Editing a minibinder against tRNA 2-thiouridine synthesizing protein C

The target is tRNA 2-thiouridine synthesizing protein C from Aquificota, or possibly one domain of it.

Target sequence: MKVVFILKGDPFSWKAHEAFRIAIAVGMNHELTFVLIRDGVYTLTRWSPEELGVETFEKFYDVLEHVNIELVVEDASIQERGLKEADFVCQVKVKSAEEISELINSAEVVYVW

Starting binder, 78 residues: SYLERRLKRTLRVLKREHRKTKNITHKKIIKLLISSTEKLLKYVQSPEFDPDDKIIYKLADILIGYLQYAKDFFVRNN

The site includes a helical stretch of the target from E18 to N29, further helical residues around V63, and strand residues such as V109 and Y111. The binder meets it with helices 2 and 3. Every structure and binding outcome here is computed, not measured.

Each variant is built on and compared with the incumbent, the best design so far. Edited residues always belong to the binder, and their contact partners to the target.

1. Problem: I62, in helix 3, rests against target I24, A25, M28 and F60. Should we expect I62→M to leave binding intact, or change it? Solution: Change it for the better, by prediction, and this variant becomes the incumbent. M62 touches R21, I24 and F60. Its flexible chain may settle more easily here, though the contacts alone don't explain the gain.

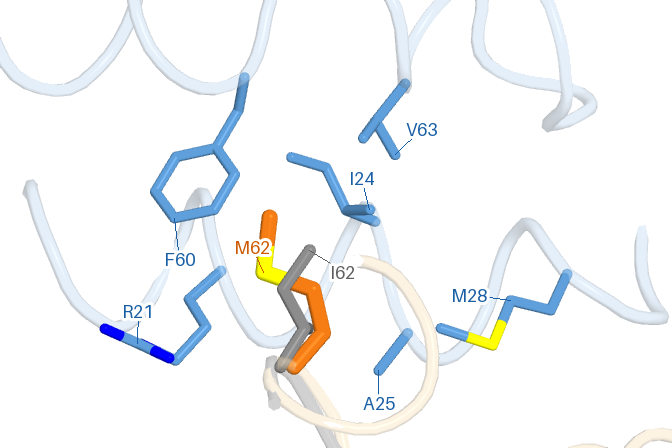
I62→M, with the old side chain gray, the new one orange, and target residues including R21, I24 and F60 blue. Here and below, any dashes link polar atoms that lie close in one sampled model; some don't hold up in repeat predictions, and the text doesn't count them.

2. Problem: S36, in helix 2, hydrogen-bonds to the backbone of target A25 and touches M28. In the model, does S36→N tighten or loosen the complex? Solution: It loosens the modelled complex greatly, leaving no reliable pose. The longer asparagine may not fit the way this incumbent sits.

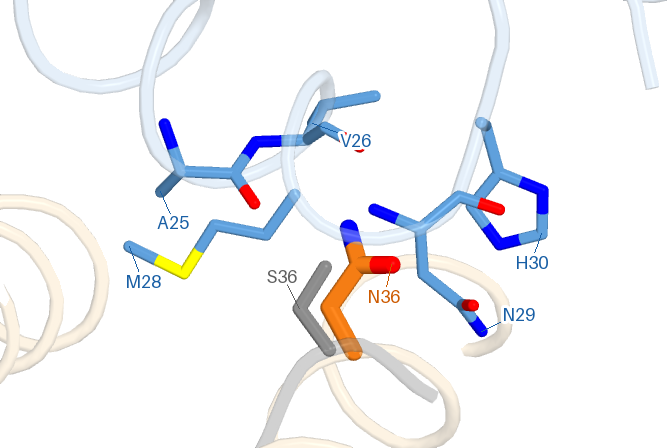
S36→N overlaid on the earlier pose, near target A25, M28 and N29.

3. Problem: K28 in helix 2 touches target V109, while in helix 3, I55 meets H66 and F73 meets Y111 and W113. True or false: with K28→G + I55→F + F73→M, predicted binding matches the incumbent's. Solution: False; it is predicted to be far weaker. No dependable placement emerges, and the three edits cannot be judged separately.

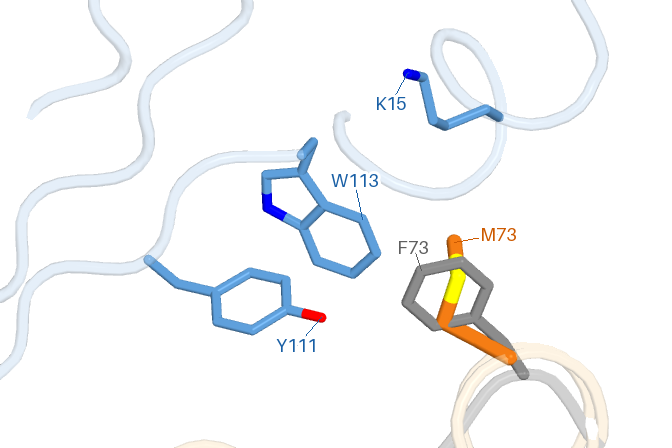
F73→M overlaid on the earlier pose, near target K15, Y111 and W113.

4. Problem: L32 in helix 2 nestles among target M1, V3, V26 and H30. In helix 3, L63 touches A25 and M28, and Y69 touches W14 and E18. Is binding up, down or flat after L32→W + L63→Y + Y69→H? Solution: Far down in the prediction, with the pose uncertain. Two larger rings could crowd the interface, but no edit is isolated.

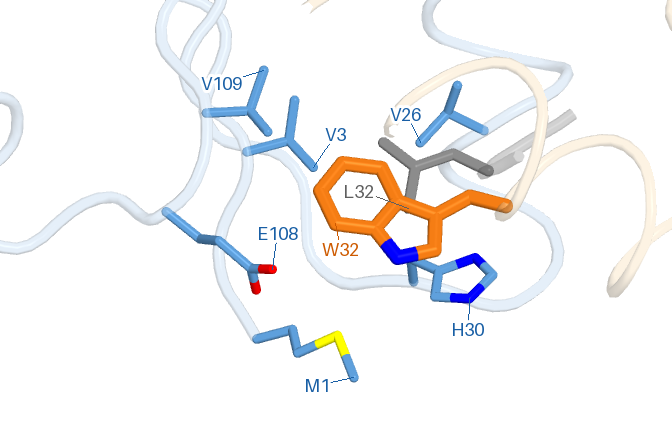
L32→W among target M1, V3, V26 and H30.

5. Problem: Binder L32 contacts target M1, V3, V26 and H30, nearby S35 hydrogen-bonds to N29 and H30, and L59 in helix 3 touches M28 and V63. What does L32→W + S35→W + L59→M do to the interaction? Solution: It loosens the predicted interaction severely, and the model cannot place the binder with confidence. Two tryptophans one turn apart may be too bulky.

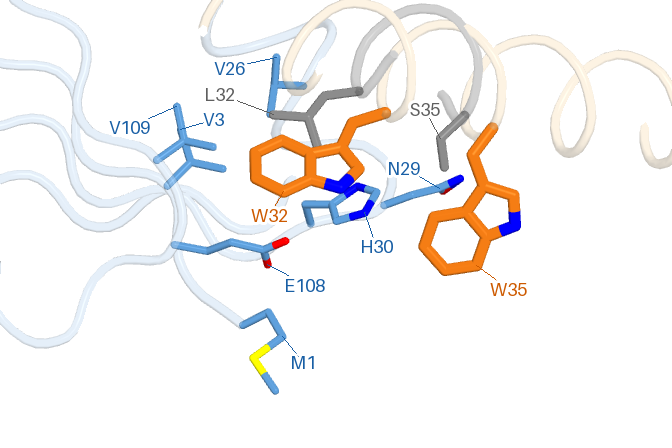
L32→W + S35→W near target M1, V26, N29 and H30.

6. Problem: In helix 2, H26 hydrogen-bonds to target Y111, and K39 to the backbone of M28. Binder F73 lies against Y111 and W113. Is binding stronger or weaker with H26→D + K39→Y + F73→Y? Solution: Much weaker, as computed, and without a trustworthy pose. Disturbing hydrogen bonds at both ends of helix 2 is one possible cause.

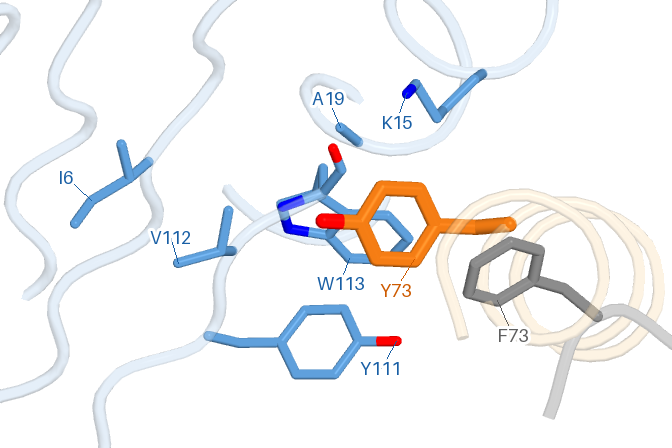
F73→Y overlaid on the earlier pose, near target K15, Y111 and W113.

7. Problem: Binder M62 touches target R21, I24 and F60. Should we expect M62→T to leave binding intact, or change it? Solution: Predicted binding stays about the same, so the incumbent keeps methionine. T62 retains those partners and adds A25, while binder L33 loses its contact with A25. A long side chain is apparently not essential here.

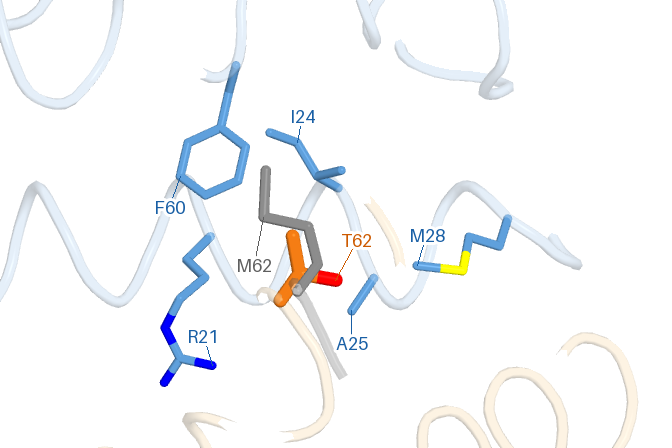
M62→T beside target R21, I24, A25 and F60.

8. Problem: E17, in helix 1, has no steady target contact. Binder S36 hydrogen-bonds to the backbone of target A25, and L63 touches A25 and M28. In the model, does E17→Q + S36→N + L63→F tighten or loosen the complex? Solution: It tightens the modelled complex greatly, and all three edits enter the incumbent. The pose shifts. N36 hydrogen-bonds to the backbones of A25 and V26 and also to N29 and H30, while F63 lies against target M28, V63 and V67. Q17 still has no steady partner. Binder S35 gives up its hydrogen bond to N29, and K39 its bond to M28. Since S36→N alone fares badly, the phenylalanine plausibly supports a pose in which the asparagine's amide can reach its partners.

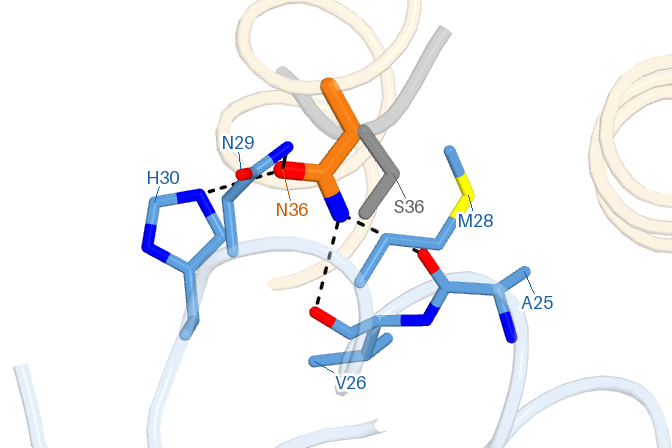
S36→N among target A25, V26, M28, N29 and H30.

9. Problem: T25 in helix 2 touches target Y111. Binder Y69 now hydrogen-bonds to E18 and leans on R21, and F73 meets E18, I22 and W113. True or false: with T25→L + Y69→G + F73→Q, predicted binding matches the incumbent's. Solution: False; it is predicted to be far poorer, with no settled pose. Removing two aromatic rings probably costs packing, and glycine may destabilize helix 3, though these effects are not separated.

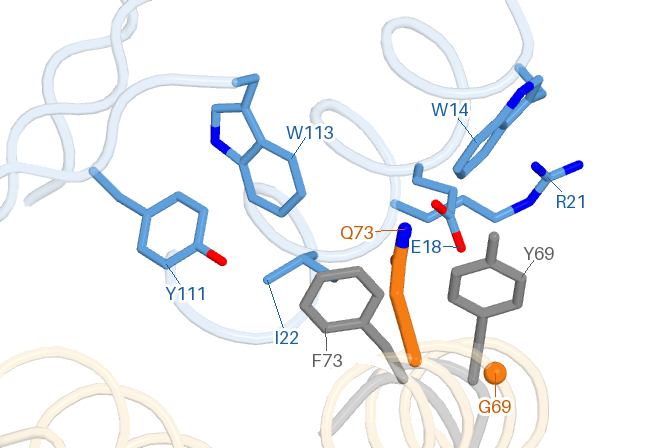
Y69→G + F73→Q overlaid on the earlier pose, near target E18, R21, I22 and W113.

10. Problem: Binder F63 sits against target M28, V63 and V67. Is binding up, down or flat after F63→L? Solution: Sharply down in the prediction. The binder shifts, and L63 touches target L52 instead. Binder L33 loses V26, and N36 loses its packing against N29. This reversal isolates the phenylalanine: Q17 and N36 are not enough without it, which suggests that the ring holds the binder in position.

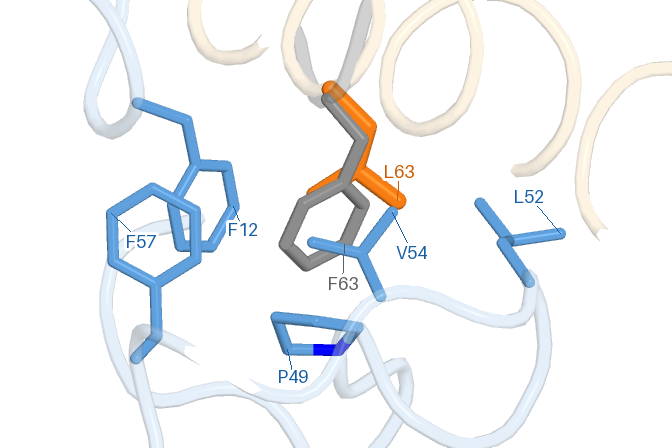
F63→L with the old binder overlaid on the new pose, near target P49, L52 and V54.

11. Problem: Binder L32 now touches target M1 and H30. What does L32→H do to the interaction? Solution: It loosens the computed interaction greatly, and the binder's position becomes uncertain. A polar ring may be a poor substitute for leucine's compact, greasy side chain.

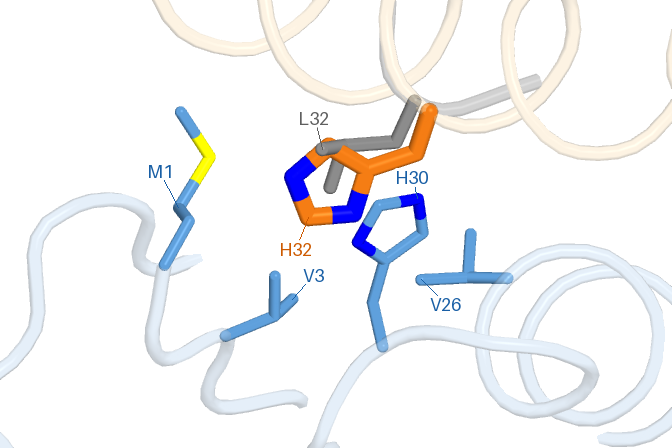
L32→H overlaid on the earlier pose, near target M1, V3, V26 and H30.

12. Problem: In helix 2, I29 contacts target V109 and Y111, and K39 contacts N29. Binder F63 meets M28, V63 and V67. Is binding stronger or weaker with I29→S + K39→S + F63→Y? Solution: Far weaker, by prediction, with no reliable arrangement. Serine offers little packing surface, and tyrosine brings a hydroxyl to a nonpolar patch, so any of the edits might contribute.

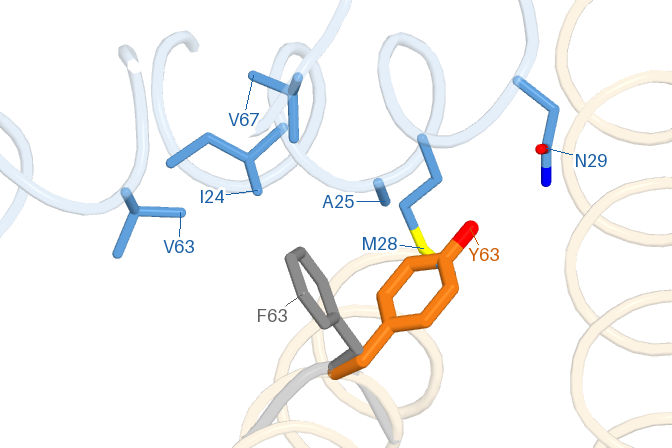
F63→Y overlaid on the earlier pose, near target M28, V63 and V67.

13. Problem: Binder L32 rests against target M1 and H30. Should we expect L32→R to leave binding intact, or change it? Solution: Change it, much for the worse in the model, which finds no convincing pose. A charged group is probably unwelcome so close to nonpolar target M1, V3 and V26.

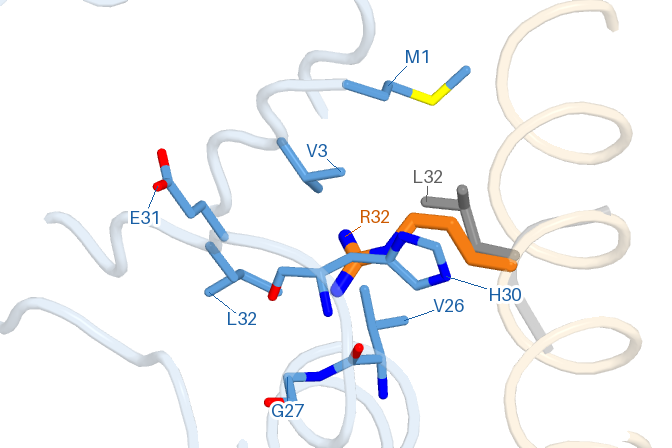
L32→R overlaid on the earlier pose, near target M1, V3, V26 and H30.

14. Problem: Binder N36 hydrogen-bonds to target A25, V26, N29 and H30. In the model, does N36→Y tighten or loosen the complex? Solution: It loosens the modelled complex greatly. Y36 touches M28 and N29 but makes none of those hydrogen bonds. Binder K39 gains a hydrogen bond to N29, while F63 loses V67. Ring packing apparently cannot replace the amide's polar network.

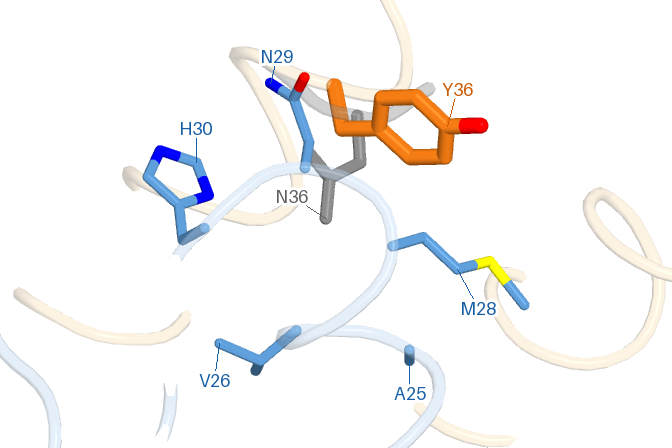
N36→Y among target A25, V26, M28, N29 and H30.

15. Problem: Binder L32 has target M1 and H30 as its partners. True or false: with L32→K, predicted binding matches the incumbent's. Solution: False; it is predicted to be far weaker, and the pose is unresolved. Lysine is slimmer than arginine, so the shared trouble may be charge or the loss of leucine's branched shape.

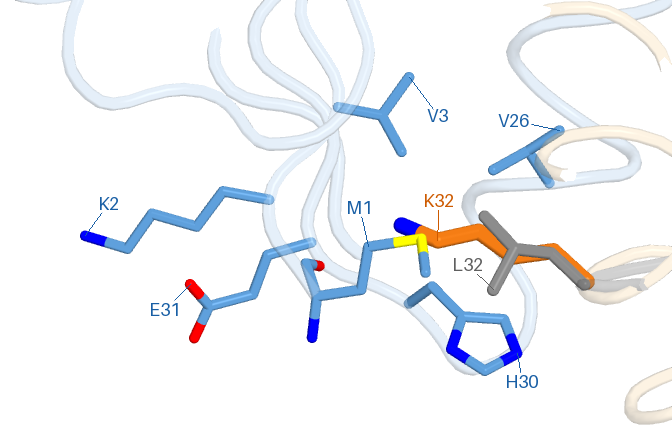
L32→K overlaid on the earlier pose, near target M1, V3, V26 and H30.

16. Problem: Binder K39 leans on target N29. Is binding up, down or flat after K39→Q? Solution: Up in the prediction, making this variant the incumbent. Q39 still touches N29, while binder F63 gains target I24 and binder Y66 gains target F60. A neutral amide may sit more comfortably beside N29, but the local contact is unchanged and does not explain the gain.

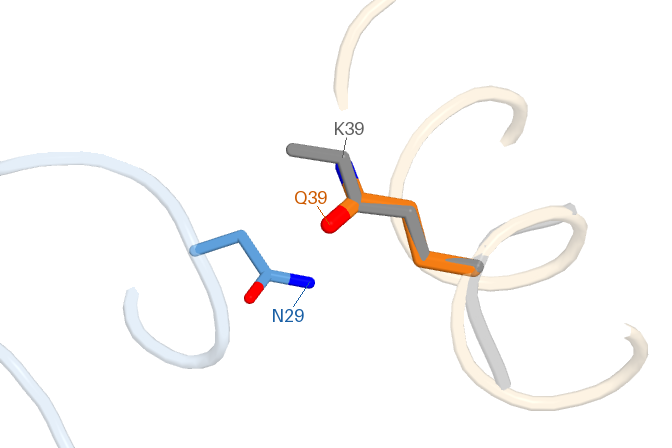
K39→Q beside target N29.

17. Problem: F74, in helix 3, touches target I22. What does F74→V do to the interaction? Solution: It loosens the predicted interaction greatly. V74 has no steady partner, presumably because it is too short. Binder T25 also loses Y111, and binder L59 and F63 lose H66. A new hydrogen bond from binder K28 to the backbone of E108 does not compensate.

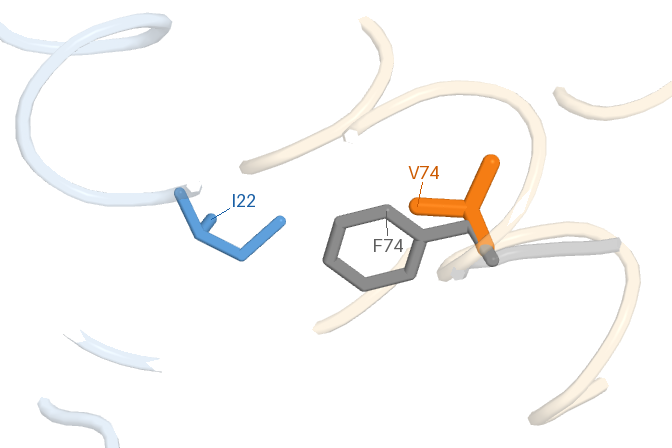
F74→V beside target I22.

18. Problem: Binder I29 contacts target V109 and Y111, L32 contacts M1 and H30, and S35 just grazes H30. Is binding stronger or weaker with I29→V + L32→W + S35→Q? Solution: Much weaker, as computed. W32 adds V3 and V109, and Q35 hydrogen-bonds to H30, but V29 only brushes V26 and V109. Binder N36 loses M28, and binder L59 and F63 lose H66. The local gains seem to come at the expense of the wider fit, though no single edit can be blamed.

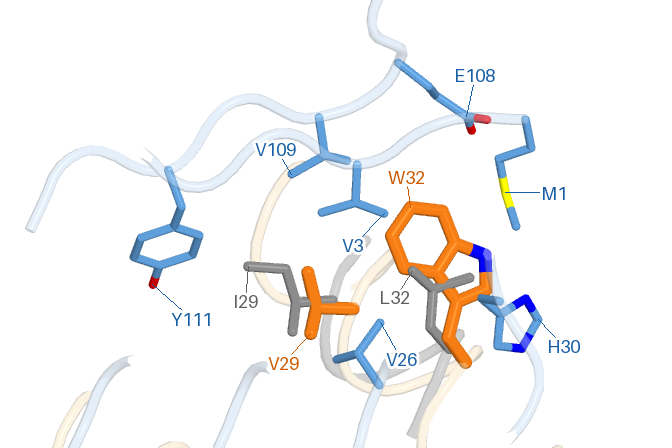
I29→V + L32→W near target M1, V3, H30, V109 and Y111.

The best design overall is variant 16, carrying E17→Q + S36→N + K39→Q + I62→M + L63→F. It is predicted to bind far better than the start, and its interface is modelled with confidence.

Final sequence: SYLERRLKRTLRVLKRQHRKTKNITHKKIIKLLISNTEQLLKYVQSPEFDPDDKIIYKLADMFIGYLQYAKDFFVRNN

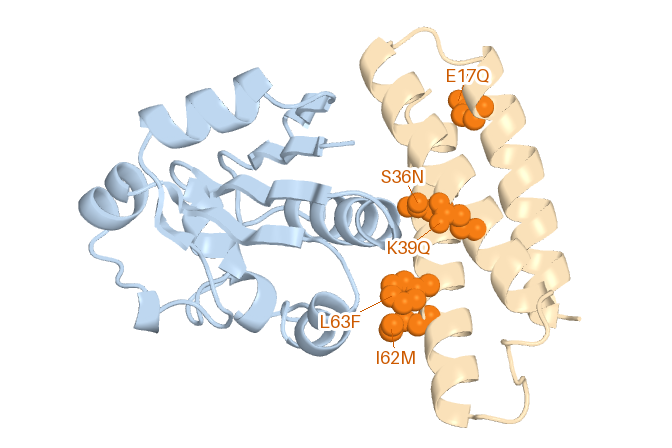
The final complex, with the target pale blue, the binder pale orange, and side chains that differ from the start as orange spheres.

What does this target want? At the centre, the predictions favor a pairing on the binder: phenylalanine at 63, against the nonpolar patch of target I24, M28, V63 and V67, and asparagine at 36, hydrogen-bonding to target A25, V26, N29 and H30. That asparagine fares badly when position 63 is leucine, and tyrosine cannot stand in for it.

Along helix 2, the predictions favor leucine at 32 and glutamine over lysine at 39. The best design also keeps I29 and H26 against target Y111, though neither is tested alone. In helix 3, they favor phenylalanine at 74 to reach target I22. The aromatic Y69 and F73 look worth keeping near target E18, on the evidence of combined edits. Position 62 is more forgiving, accepting methionine or threonine in the earlier pose.

The predictions argue against histidine or a positive charge at binder position 32, and against trimming the contacting rings of helix 3. Tryptophan at 32 also appears only in much poorer variants, although always alongside other edits.